A lone arginine, the only positive charge in a mostly hydrophobic site, projects from a strand of the target, a FAS1-like dehydratase domain-containing protein from Thermogemmatispora. The binder is a 74-residue miniprotein. All structures and binding outcomes here come from a predictive model, not from experiment.

Target sequence: MDLSTIELPDVTFTVEQVKAAEFASALDTQLATEADGAALVPIGMVFFVLCRDSATIFERLGVRWDRALFGGVRLEYTRQVRAGEQLVARSRFLSYRERPSAEGRLGILELETCYSASDGQLVLREVSTLIARGGLELS

Starting binder: SRFTLEKDEENGEATLRISADDEDGDEYVVLEVILTKLDNGTIVIDINLPDEKGLNAFFEAMDEIDEGLEWLQQ

Here is the predicted structure of the unmutated complex.
């Protein structure tokens, strides 16, 4: 399987203020706001809402559930996500490498997702590290 | 779980580390979050999950993460 043959379509989404407020309430807190009163999406909610596509990514790669791991994520905010704003998520694979481990090979994949506002401003760049025990069958 | 938040004013960096004990009582890190502010104002959050339990620890530490972010953006 060649990474270039796996299409990752753009995704348009919005984090609604009601859902962001529910998330904040579950953590016994309230939404932060900007000076103009616009509510900000909690950073932890971004991890659940924006990163949840990892399961879909593993499925598209043909990686079995019991061999898939989430190794980490780097989030680069130019600003916080505003509740209610529409974002376009555009993803691409950055790299794949294999490393030996005590029990075989690990496939280590980096996936970049750039989240842009409707005016084209980059709001958040996400680089996720996804791990497949036994590697990927990319050849 | 033990929470530590180290703030490095010289480098503009905050590190949150969450540790747990294994079955033998030895301490190991379940989550590391590094908060950095770049010169252009970008906030970088590096979340390292050496253990699958780190996801739960991340949500339990949201107050500490918010504290680090507030400090970083002062």

At the start, the binder's fourth strand pairs with the target's strand through backbone hydrogen bonds from Ile43, Ile45 and Ile47 to target Tyr77, Leu75 and Val73. Binder Asp46 forms a salt bridge with the arginine, Arg74. Alongside, the binder's helix lays Leu55, Phe58, Phe59 and Met62 on a patch made of target Phe23, Gly44, Phe47 and Phe48. All changes are made in the binder.

The first candidate, I45A, I47F and L55V, is far less likely to bind than the start, by the model, and has no reliable pose. Ile45 loses most of the side chain that touched target Ile43 and Tyr77, Ile47 becomes a ring beside target Val73, and Leu55 shortens over target Phe47. Any of these could spoil the fit.

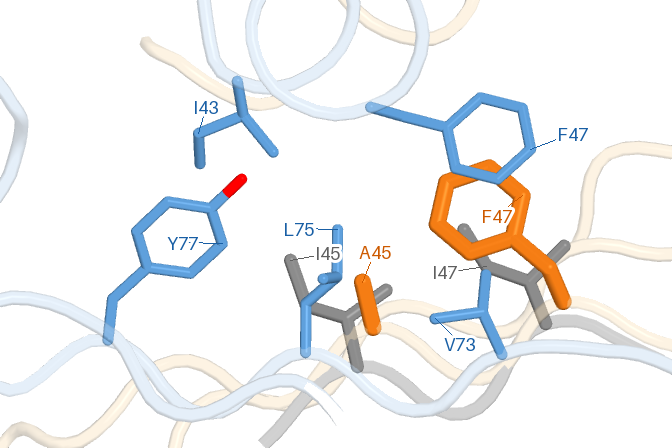
I47F and I45A near target Ile43, Phe47, Val73, Leu75 and Tyr77, with old side chains gray, new ones orange and target residues blue. Only one of the repeated predictions is pictured each time, with dashes for its possible hydrogen bonds; the discussion ignores those that don't recur across predictions.

With D63P and D66E in the helix, predicted affinity is higher, and this becomes the running best. Neither aspartate had a steady contact. Pro63 has none either, and the longer Glu66 only grazes target Ile43, so the contacts leave the gain unexplained.

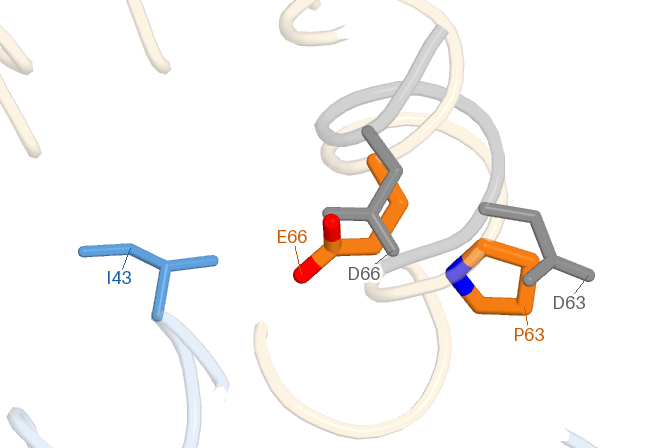
D66E and D63P with target Ile43.

T42L with L49V is predicted to be harmful and is dropped. At the start of the strand, Leu42 touches target Thr78 where the threonine touched Glu76. At the other end, Val49 keeps leucine's contact with target Phe70 and backbone bond to Gly71, but no longer reaches Phe47.

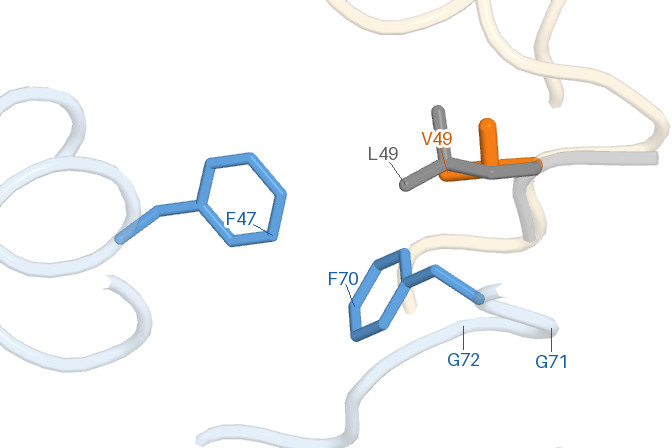
L49V beside target Phe47, Phe70, Gly71 and Gly72.

L49V returns with F58L and Q73L, and the model finds this candidate more likely to bind. Val49 again gives up target Phe47, but now rests on Gly71 as well as Phe70. In the helix, Leu58 lies on target Phe47 and Phe48 instead of Gly44 and Phe47, while Leu73 makes no steady contact. Binder Leu55 picks up target Phe70 and Met62 picks up Phe48, suggesting that the helix settles better among the rings. All three changes are kept.

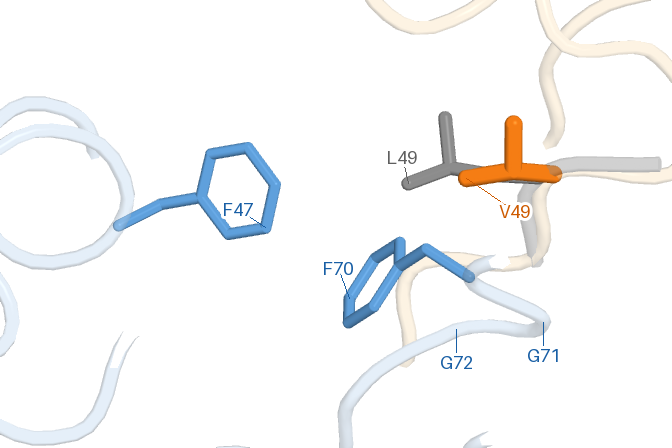
L49V with target Phe47, Phe70, Gly71 and Gly72.

Predicted affinity rises with I43L and N48K, giving a new running best. Binder Leu43 keeps the backbone bond to target Tyr77 and adds contact with target Ile43, perhaps because leucine branches farther from its backbone. Lys48, like the asparagine before it, only brushes the target around Gly71.

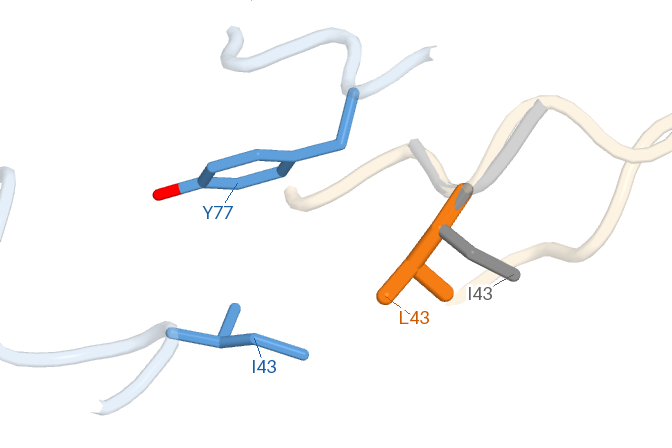
I43L next to target Ile43 and Tyr77.

L43Y and L55Y together are predicted to be very harmful. Tyr43 touches more of the target, adding Tyr77 and Gln80, and binder Glu52 gains a salt bridge to target Arg133. However, Tyr55 lacks leucine's contact with target Phe47, and binder Leu58 leaves Phe48. The bulky rings may unseat the helix.

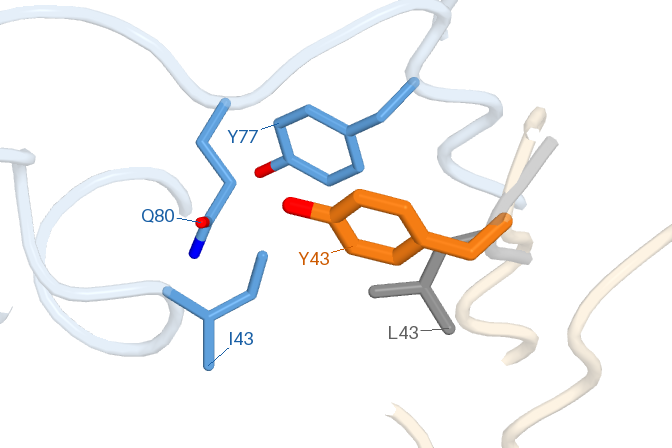
L43Y among target Ile43, Tyr77 and Gln80.

For V44Q, I45W and P63M, predicted affinity is far lower and the pose is uncertain. Val44 lay against target Arg74 and Glu76, and Ile45 against target Ile43, while Pro63 had no steady partner. Tryptophan may be too large for the middle of the paired strand, and glutamine favors strands less than valine does.

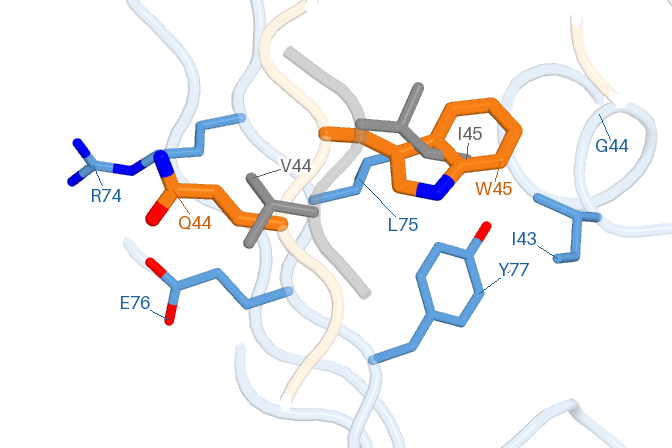
I45W and V44Q near target Ile43, Gly44 and Arg74 through Tyr77.

The candidate with V44E, D46L and I47L is also much less likely to bind, by the model, which cannot place it reliably. Leucine cannot make Asp46's salt bridge to target Arg74, and Glu44 brings a negative charge near target Glu76. Replacing Val44 and Ile47, which touched target Phe47 and Val73, also removes beta-branched side chains that generally steady a strand.

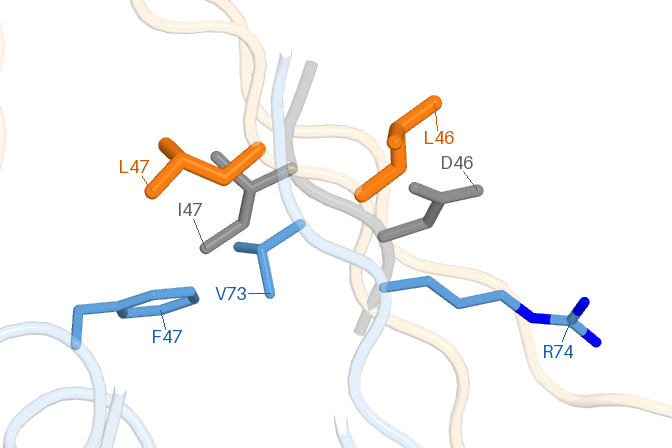
I47L and D46L with target Phe47, Val73 and Arg74.

L55F, L58A and M62A lower predicted affinity sharply, and the binder shifts. Phe55 leaves target Phe47 and Phe70 for Leu69 and Ile131, and Ala58 trades Phe47 and Phe48 for Phe70. Ala62 holds only Phe48, losing methionine's reach to Leu27 and Gly44, while binder Phe59 slips off target Phe23 and Leu27. The alanines probably leave too little bulk to fill the patch.

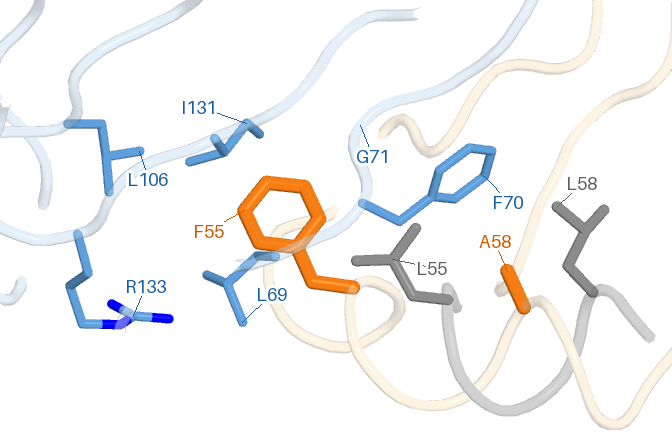
L55F and L58A, with the old binder laid onto the new pose, near target Leu69, Phe70, Gly71, Leu106, Ile131 and Arg133.

The model rates I45K, P63E and E66L as very harmful and finds no dependable pose. Pro63 and Glu66 had no steady contacts in the running best, which makes Lys45 the main suspect. It puts a charge where isoleucine met the hydrophobic target Ile43.

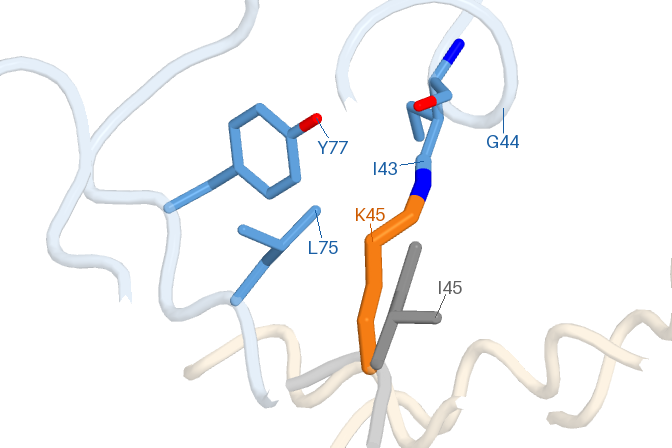
I45K beside target Ile43, Gly44, Leu75 and Tyr77.

L43W with M62V gives much lower predicted affinity. Trp43 spreads onto target Tyr77 and Gln80, as tyrosine did, and Val62 exchanges target Phe48 for Phe23. Farther along, binder Ile47 loses target Phe47 and Val49 loses its backbone bond to Gly71. A large ring at one end of the strand may loosen the other.

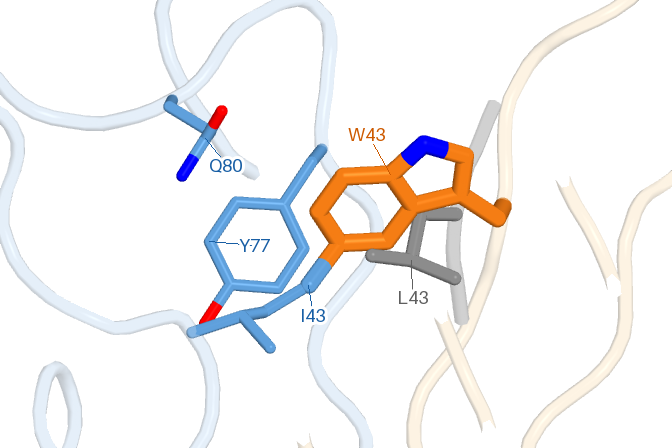
L43W against target Ile43, Tyr77 and Gln80.

E10A, P50L and L69A are predicted to be helpful and are carried forward. The loop positions 10 and 50 have no steady contact before or after, and Ala69 touches target Ile43 just as leucine did. Binder Leu43 gains target Tyr77, Pro63 gains Leu27 and Glu66 gains Pro42, although Ile47 leaves Phe47, Leu55 leaves Phe70 and Asp46 retains only its salt bridge. The smaller alanine may let the helix sit closer, but its effect is not isolated.

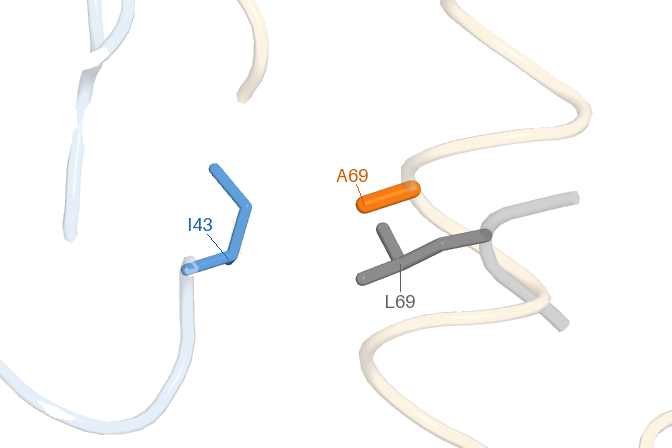
L69A next to target Ile43.

Combining L43Y and I45K makes binding far less likely, by the model, and leaves no trustworthy pose. Both original side chains lay against target Ile43 and Tyr77. A ring and a charge probably fit that hydrophobic spot poorly.

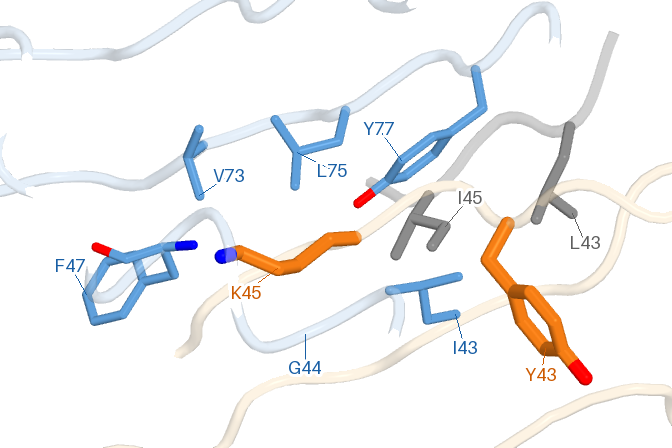
I45K and L43Y with target Ile43, Gly44, Phe47, Val73, Leu75 and Tyr77.

Predicted affinity falls steeply with T42L, V49Y and M62W. Leu42 adds target Tyr77 and Thr78, Tyr49 adds Gly72, and Trp62 touches the same Phe23, Leu27, Gly44 and Phe48 as methionine. The only contact lost is the one binder Leu73 now makes with target Gln80 in the running best. Crowding is plausible, though the contacts do not account for so large a drop.

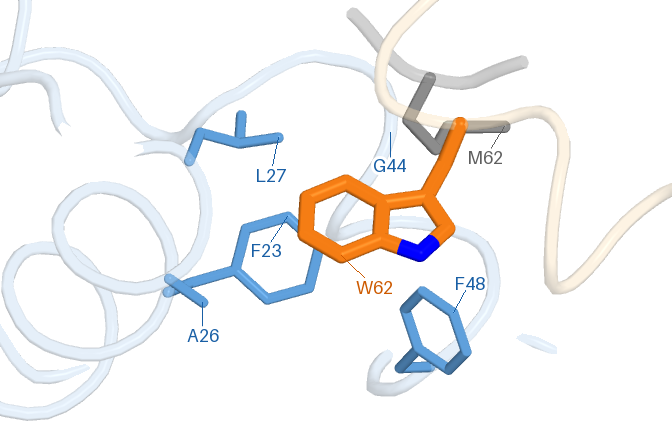
M62W among target Phe23, Ala26, Leu27, Gly44 and Phe48.

I45K, I47K and E66Q are predicted to be strongly harmful, with no settled pose. The lysines replace hydrophobic contacts with target Ile43, Tyr77 and Val73. In the running best, Glu66 now accepts hydrogen bonds from the backbone of target Ile43 and Gly44, a role that neutral glutamine would probably fill less well.

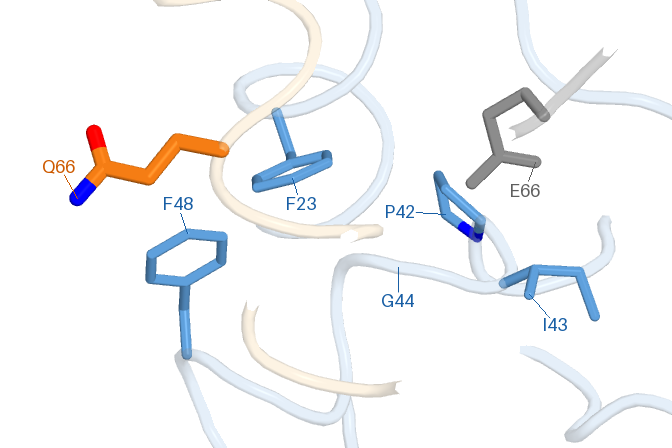
E66Q, with the variant laid onto the earlier design's pose, near target Phe23, Pro42, Ile43, Gly44 and Phe48.

With I45V, V49Y and I65L, the binder is less likely to bind, by the model, though it keeps a pose. Val45 retains the backbone bond to target Leu75 and touches Leu75 and Tyr77, but no longer reaches Ile43. Tyr49 swaps side-chain contact with target Gly71 for Gly72, and Leu65 newly skims Ile43 and Gly44. Binder Leu55 and Leu73 lose target Phe47 and Gln80. Valine's resemblance to isoleucine may explain why this loss is milder than with other replacements at position 45.

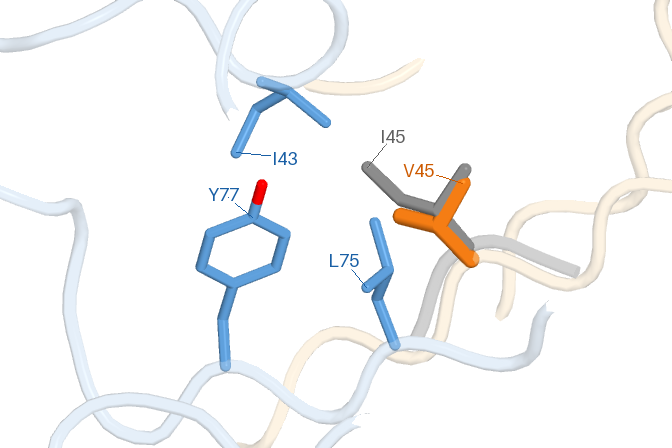
I45V with target Ile43, Leu75 and Tyr77.

T4V and A61S are predicted to be harmless, leaving the running best in place. Neither the loop position nor the helix position has a steady target contact before or after. Binder Leu55 loses target Phe47 with little apparent cost.

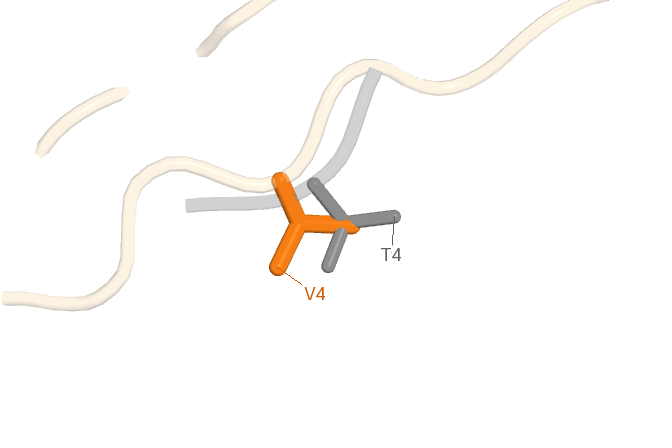
T4V, with no target residue close enough to be drawn.

The best design overall carries E10A, I43L, N48K, L49V, P50L, F58L, D63P, D66E, L69A and Q73L. Its modelled interface is confident, and its predicted affinity is far higher than that of the start.

Final binder: SRFTLEKDEANGEATLRISADDEDGDEYVVLEVILTKLDNGTLVIDIKVLDEKGLNALFEAMPEIEEGAEWLLQ

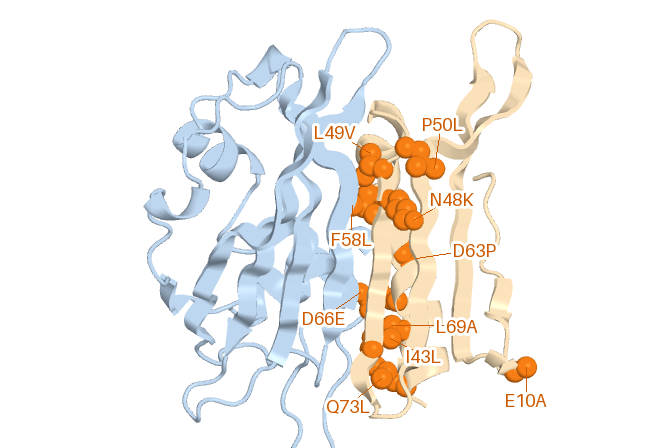
The final complex, with the target pale blue, the binder pale orange and side chains that differ from the start as orange spheres.

For this target, the predictions favor a strand whose backbone at binder positions 43, 45, 47 and 49 pairs with target Tyr77, Leu75, Val73 and Gly71. These positions suit aliphatic side chains: leucine at 43, isoleucine at 45 and 47, and valine at 49. Thr42 and Val44 lie against target Glu76, and Asp46 answers the charge of Arg74.

On the helix, the predictions favor Leu55 and Leu58 over target Phe47, with Phe59 and a flexible Met62 covering Phe23 and Phe48. Farther along, Glu66 bonds to the backbone of target Ile43 and Gly44, a small Ala69 sits against Ile43, and Leu73 meets Gln80.

Since the changes come in groups, individual preferences remain inferences. The predictions argue against lysine at 45 or 47, aromatic rings at 43, 45, 47, 49, 55 or 62, and trimming 58 and 62 to alanine. Larger side chains often touch more of this target while lowering predicted affinity.